# Side-chain requirements for a nanobody against CbpM

The surface that the nanobody covers on the chaperone modulatory protein CbpM of Betaproteobacteria is largely helical, with leucines flanked by charged residues. All structures and effects here come from computation, and none has been measured in an assay.

Target sequence: MSRTPSTVVCEAVELIEGDALSVEQLARLCGVAPQWVLARVRDELLSATWRGGVCTFSATTVWRAQQMAAIERQFDADPALAALVADLSEELQRLRAELAYCRARGL

Starting nanobody: QVQLQESGGGLVQAGGSLRLSCVASGRISAMSVMVWFRQAPGKERKFVAAIHGDRIVYAESVKGRFTISRDNAKNTVHLQMNSLKPEDTAVYYCHSLDLLIREDYWGKGTQVTVSS

Computed backbone of the complex, before any changes:
């Protein structure tokens, strides 16, 4: 189960100035090697921010990377398949949140 | 429950083509990711291609040679396999992953054999 967005954001702010995690921190949270993270950034499957030549990651990317790592393990999936599933899971999460908000407002 | 049945496998010479089909015996959700996997003898099952709506992904080893497509009206997914190579020899499995209900289904597989 992924962490709530607010919890992840709080950890990111506390860990790295400017709300970013390092490659090593993200790898540790996902249970993968730093090379795994860098390969997914190279292949444009994970988003990174470059600040002064340093590659950093948002708290939102932590959740996505954790999902991708889990999917790759569960299904022995190619990174491209893991990314597709992560995209769809993110869409489902957003739609469920929107639906809950709409129901709370009587829409 | 959904049951998946693959067809279209067979023996083909290198450079040839085959078209695999996967038919579901129940309604597959439009939210399902439909996936082809393959398993060569003595090896682990490997991803080949996946489709969800307009989103399509391929394993690097098959890009440019294989095309996945989905016909929702017929509850069918296809894998067009061109320029076949001996290393494409495997049992090909259809897989349905429903992310909304966290359920997945596997077909029984269809044999593809590519001779030199």
């Amino acid at each position: 189960m992924s962490r709530t967005p607010s919890t992840v954001v709080c950890e990111a702010v506390e860990l790295i100035e400017g709300d970013a995690l390092s490659v090593e921190q993200l790898a540790r949270l996902c249970g993968v090697a730093p090379q795994w993270v860098l390969a997914r950034v190279r292949d444009e499957l994970l988003s990174a921010t470059w600040r002064g030549g340093v590659c950093t990651f948002s708290a939102t990317t932590v959740w996505r990377a954790q999902q991708m790592a889990a999917i790759e393990r569960q299904f022995d999936a190619d990174p491209a398949l893991a990314a597709l599933v992560a995209d769809l899971s993110e869409e489902l999460q957003r739609l469920r949140a929107e639906l809950a908000y709409c129901r709370a407002r009587g829409l | 429950q959904v049951q998946l049945q693959e067809s279209g496998g067979g023996l083909v010479q290198a450079g040839g083509s085959l078209r695999l089909s996967c038919v579901a015996s129940g309604r597959i959700s439009a939210m399902s990711v439909m996936v082809w996997f393959r398993q060569a003898p003595g090896k682990e099952r490997k991803f080949v291609a996946a489709i969800h709506g307009d989103r399509i992904v391929y394993a690097e080893s098959v890009k440019g040679r294989f095309t996945i497509s989905r016909d929702n009206a017929k509850n069918t997914v296809h894998l067009q396999m061109n320029s076949l190579k001996p290393e494409d020899t495997a049992v090909y499995y259809c897989h349905s992953l429903d992310l909304l209900i966290r359920e997945d289904y596997w077909g029984k597989g269809t044999q593809v054999t590519v001779s030199s």

Numbering is sequential along each chain and follows no antibody scheme. Mutations always belong to the nanobody, and each step is compared with the parent, the best design so far.

## 1. R55G, V57L and L99A

In CDR2, R55 packs against target L84 and forms salt bridges with D87 and E91, while V57 touches target A80 and L84. L99, in CDR3, rests on target V85 and L88. The predicted effect is strongly negative, and no reliable pose emerges. Lost charge pairing and nonpolar surface are plausible causes, but the mutations cannot be separated.

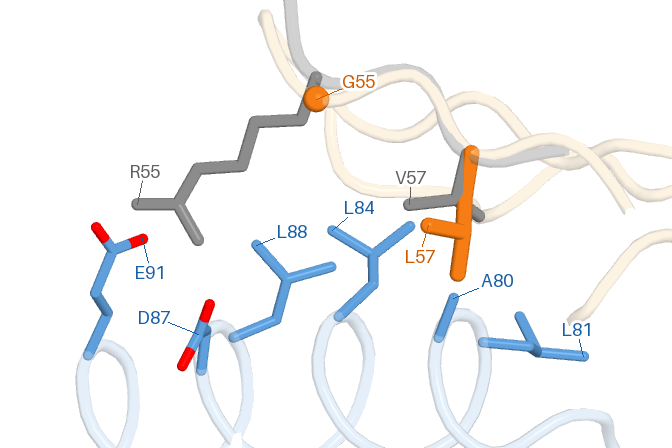
V57L and R55G, laid onto the parent's pose near target A80, L84, D87 and E91, with old side chains gray, new ones orange and target residues blue. The close-ups each come from a single predicted structure, whose polar contacts are dashed; only those that persist from model to model count as bonds in the text.

## 2. R55P, A59K and L99P

Prolines replace the same R55 and L99, and lysine replaces A59, a CDR2 residue that grazes target D78. Together they have a large negative predicted effect. The pose is uncertain, though proline cannot form salt bridges and may distort either loop.

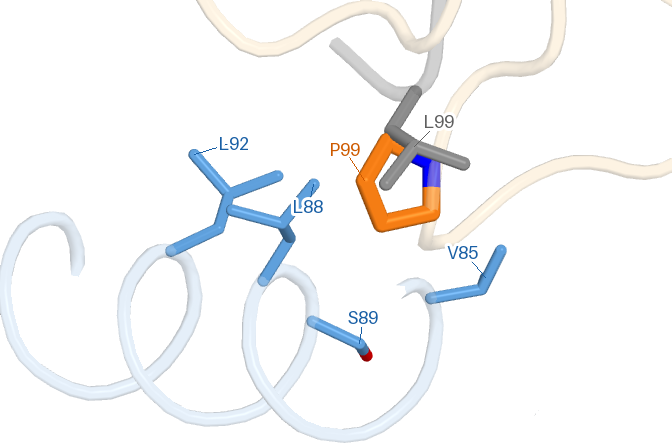
L99P beside target V85, L88, S89 and L92.

## 3. V33T, A50L and L99Y

V33, in CDR1, lightly touches target L84 and L88, and A50, in CDR2, brushes target L81 and L84. L99 covers target V85 and L88. The predicted effect is again strongly negative, with no dependable placement. Two larger side chains may crowd the helix.

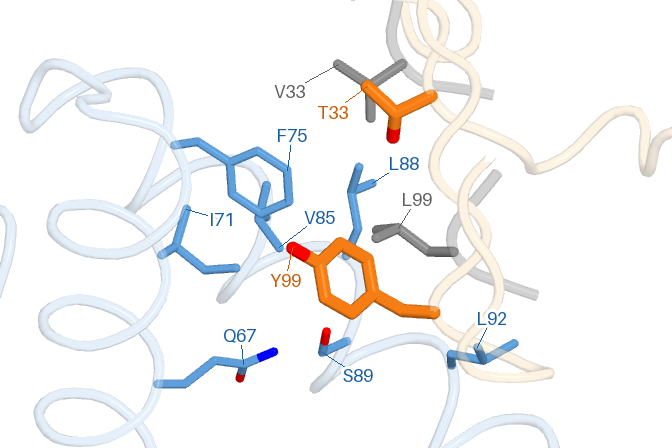
L99Y and V33T with target F75, V85, L88 and L92.

## 4. R102N

R102, in CDR3, has no stable contact with the target. Its replacement has a large negative predicted effect and leaves the pose unresolved. The contacts offer no explanation.

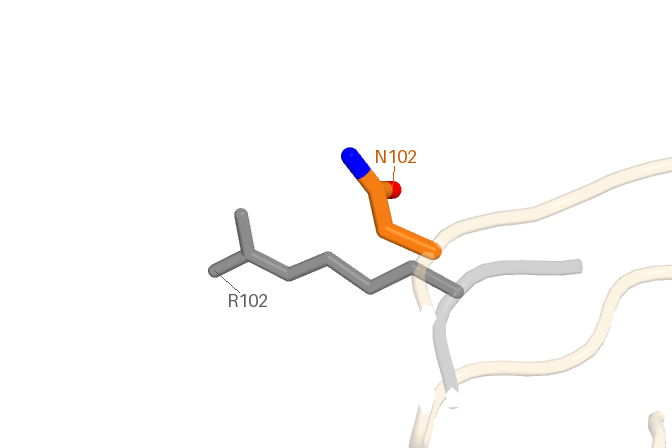
R102N, with no target residue close enough to draw.

## 5. V57M

V57 lies against target A80 and L84. With methionine, the predicted effect is strongly negative and no trustworthy pose remains. A longer, flexible chain may suit this spot less well than compact valine.

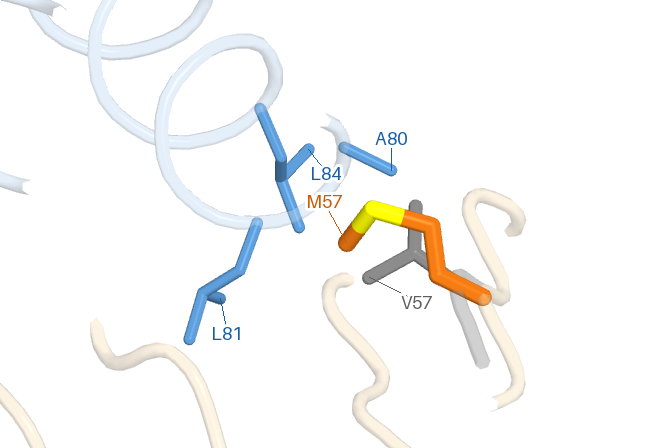
V57M near target A80, L81 and L84.

## 6. V57I

Isoleucine adds one carbon to the valine that touches target A80 and L84. The predicted effect is negative, though less so than with methionine. The pose is again uncertain, and even modest extra bulk appears unwelcome.

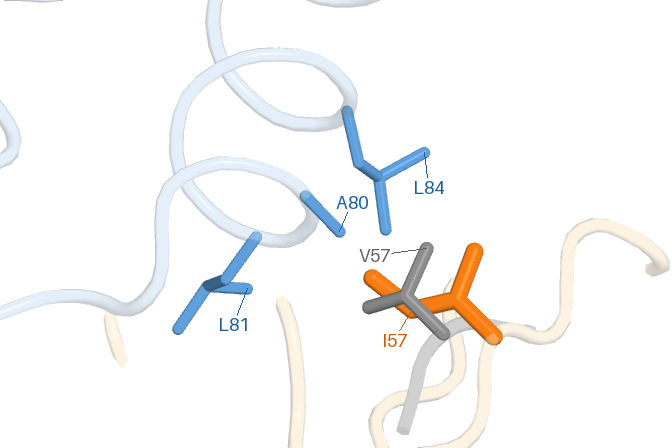
V57I near target A80, L81 and L84.

## 7. V35L, R55K and L97P

V35, in CDR1, contacts target L81, and L97, in CDR3, contacts target F75. R55 pairs with target D87 and E91. This combination has a large negative predicted effect and yields no reliable complex. Lysine keeps the charge but has less reach, although either accompanying mutation could be responsible.

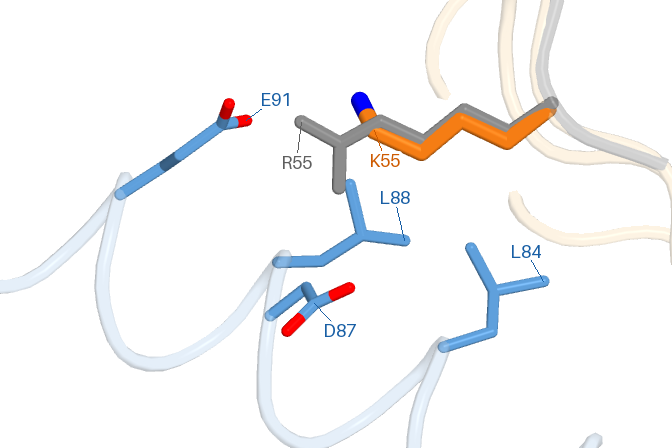
R55K, laid onto the parent's pose near target L84, D87 and E91.

## 8. A50R, R55F and V57S

All three positions sit in CDR2 near target L84, with R55 also reaching the target's acidic D87 and E91. The predicted effect is strongly negative, and the binder cannot be placed with confidence. Removing the salt bridges while introducing charge beside leucines probably mismatches this surface.

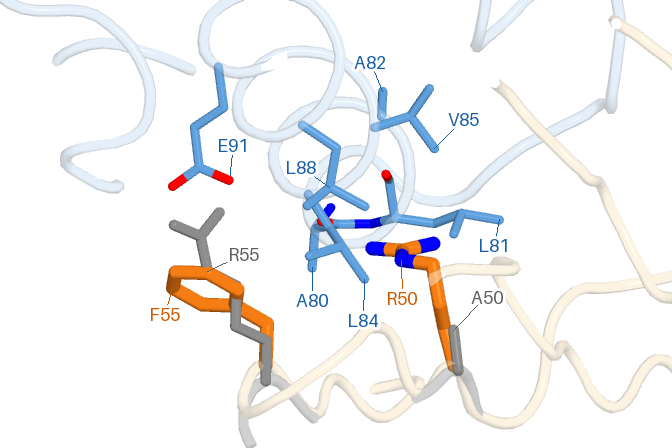
R55F and A50R, laid onto the parent's pose near target L81, L84, L88 and E91.

## 9. V33T, V35N and L97F

V33 skims target L84 and L88, V35 meets target L81, and L97 meets target F75. A large negative predicted effect follows, without a credible pose. Polar groups facing leucines may be costly, as may the bulkier phenylalanine.

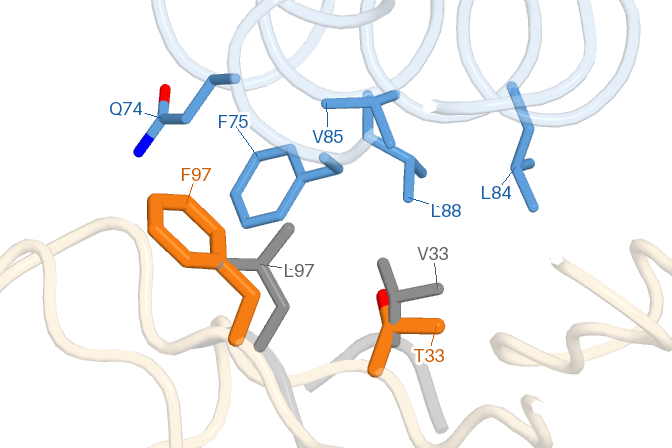
L97F and V33T, laid onto the parent's pose near target F75, L84 and L88.

## 10. L100E, R102N and D104Q

In CDR3, L100 makes a backbone hydrogen bond to target R96, R102 has no steady partner, and D104 only grazes target F75. The predicted effect is positive, and this variant becomes the parent.

E100 keeps the hydrogen bond, N102 still lacks a stable contact, and Q104 packs on target F75, while V57 loses target L84. An uncharged glutamine plausibly suits the aromatic ring better than aspartate, but no mutation can be credited individually. Since R102N alone is unfavorable in step 4, its effect seems to depend on its neighbors.

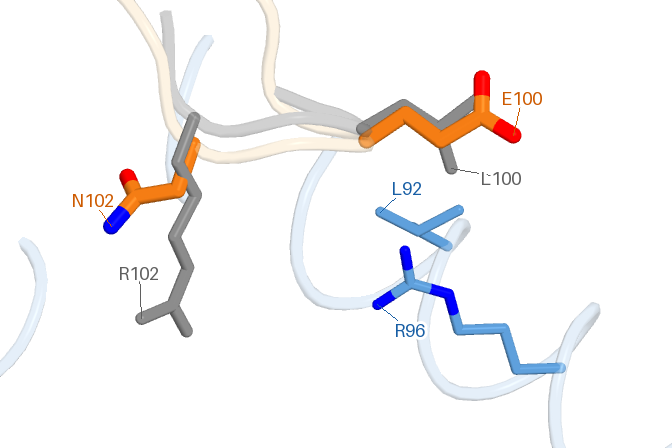
L100E and R102N with target L92 and R96.

## 11. H95L

H95, in CDR3, makes only marginal contact with target F75. Leucine has a positive predicted effect and is carried forward.

L95 now packs against that ring. Elsewhere, the binder's F47 gains target A77, its L97 and L99 gain target V8, and L97 loses target V85. Replacing a polar ring with a nonpolar side chain probably completes a hydrophobic cluster around target F75.

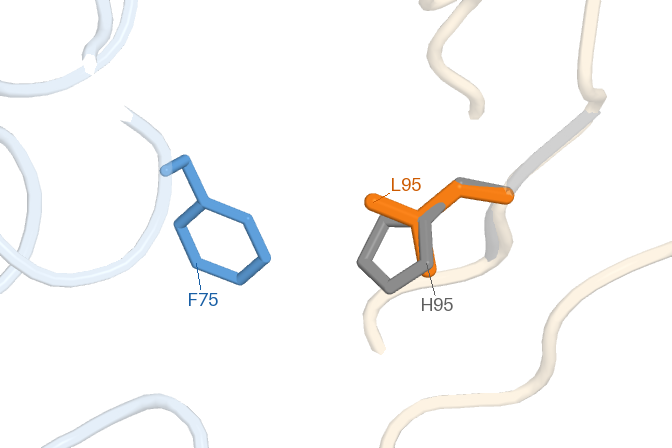
H95L beside target F75, with the old binder laid onto the new pose.

## 12. R55L

In this parent, R55 packs on target L84 and D87 and forms a salt bridge with D87. The predicted effect of leucine is strongly negative.

L55 retains only target L84. Although V57 regains that residue, L97 and L99 lose target V8, and N102 loses target T7. This isolated change suggests that arginine's reach and charge help to position the whole binder.

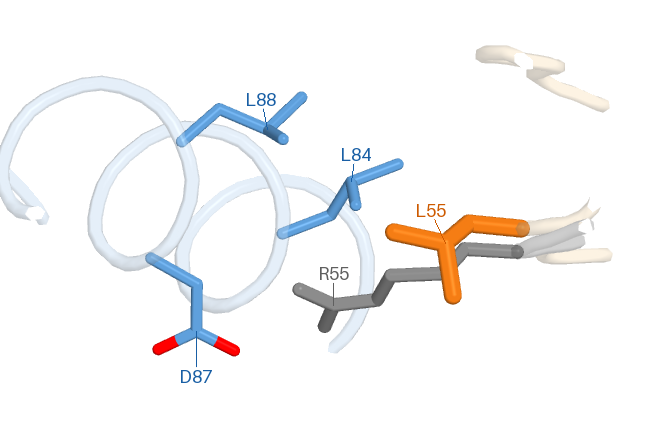
R55L near target L84, D87 and L88.

## 13. V57Y

The parent's V57 packs only on target A80. Tyrosine brings a large negative predicted effect. It touches both target A80 and L84, but the binder's F47 loses target A77. As with methionine and isoleucine, extra bulk may disturb the fit, even though it adds a contact here.

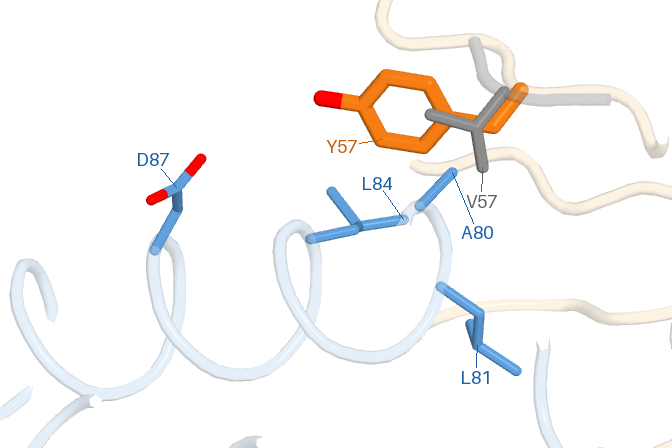
V57Y near target A80, L84 and D87.

## 14. D54E

D54, in CDR2, has no persistent target contact. The predicted effect is neutral, so the parent stays. E54 likewise finds no partner, and a new contact between the binder's F37 and target L81 brings no evident benefit.

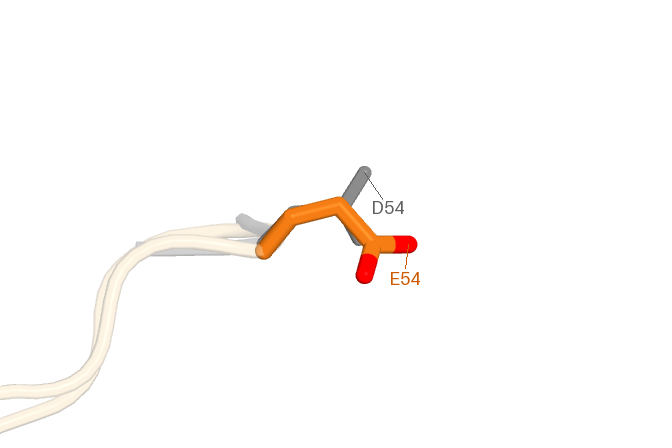
D54E, with no target residue close enough to draw.

## 15. M31W

M31, in CDR1, lies on target L88 and L92. For tryptophan the predicted effect is positive, making this the new parent. W31 keeps both contacts and extends to target E91 and L95. Its broad ring probably covers more of the exposed helix face than methionine can.

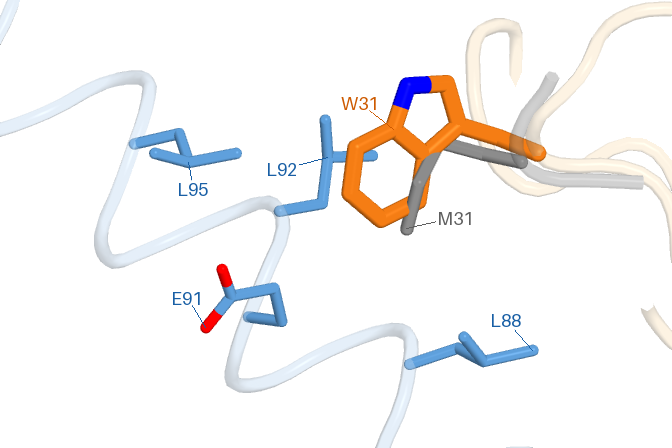
M31W with target L88, E91, L92 and L95.

## 16. S32A, V33I and D54E

Neither S32, in CDR1, nor D54 engages the target steadily, and V33 just brushes target L81, L84 and L88. The predicted effect is neutral, and the mutations are not kept.

A32 and E54 still have no stable partners. I33 packs on target L84, V85 and L88, and R55 gains a salt bridge with target E91. The contacts do not explain why these additions bring no advantage.

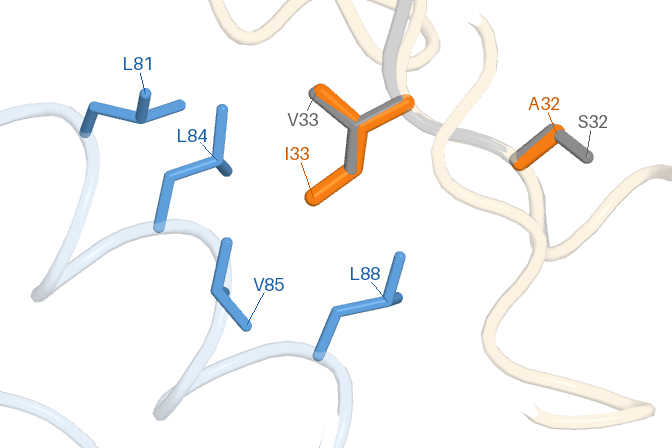
V33I and S32A with target L81, L84, V85 and L88.

## The resulting design

The best design comes from step 15 and carries M31W, H95L, L100E, R102N and D104Q. It is predicted to be far better than the start, and its interface is modelled with confidence.

Final nanobody: QVQLQESGGGLVQAGGSLRLSCVASGRISAWSVMVWFRQAPGKERKFVAAIHGDRIVYAESVKGRFTISRDNAKNTVHLQMNSLKPEDTAVYYCLSLDLEINEQYWGKGTQVTVSS

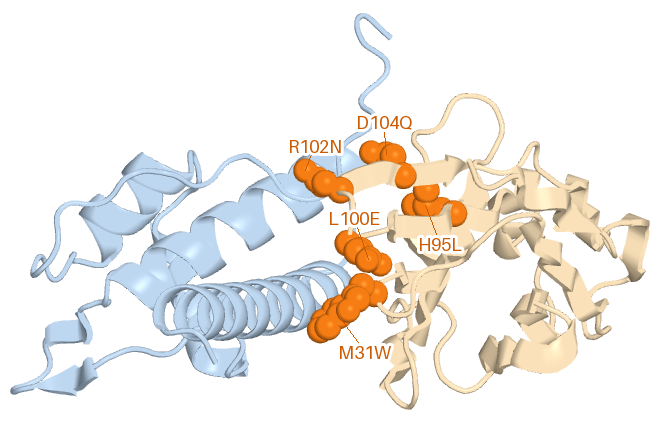
The whole final complex, with the target pale blue, the binder pale orange and side chains that differ from the start as orange spheres.

The predictions favor nonpolar coverage of the target's helical face. Target F75 is surrounded by the binder's F37, L95, L97, Q104 and W106, with leucine preferred over histidine at 95. Target L81 meets the binder's V35, F37 and F47, and target L88 meets W31, H52 and L99. A broad aromatic side chain suits binder position 31.

Polar contacts border this patch. The binder's R55 and K46 pair with target D87 and D76, while E60 and E100 make backbone hydrogen bonds to target D78 and R96. N102 and Q104 hydrogen-bond to the backbone of the target's loop from S6 to V9.

The predictions also favor keeping arginine at binder position 55 and compact valine at 57, and disfavor R102N alone in the starting sequence. Prolines in the contacting loops and polar groups facing the leucines appear best avoided, although that evidence comes only from combined mutations.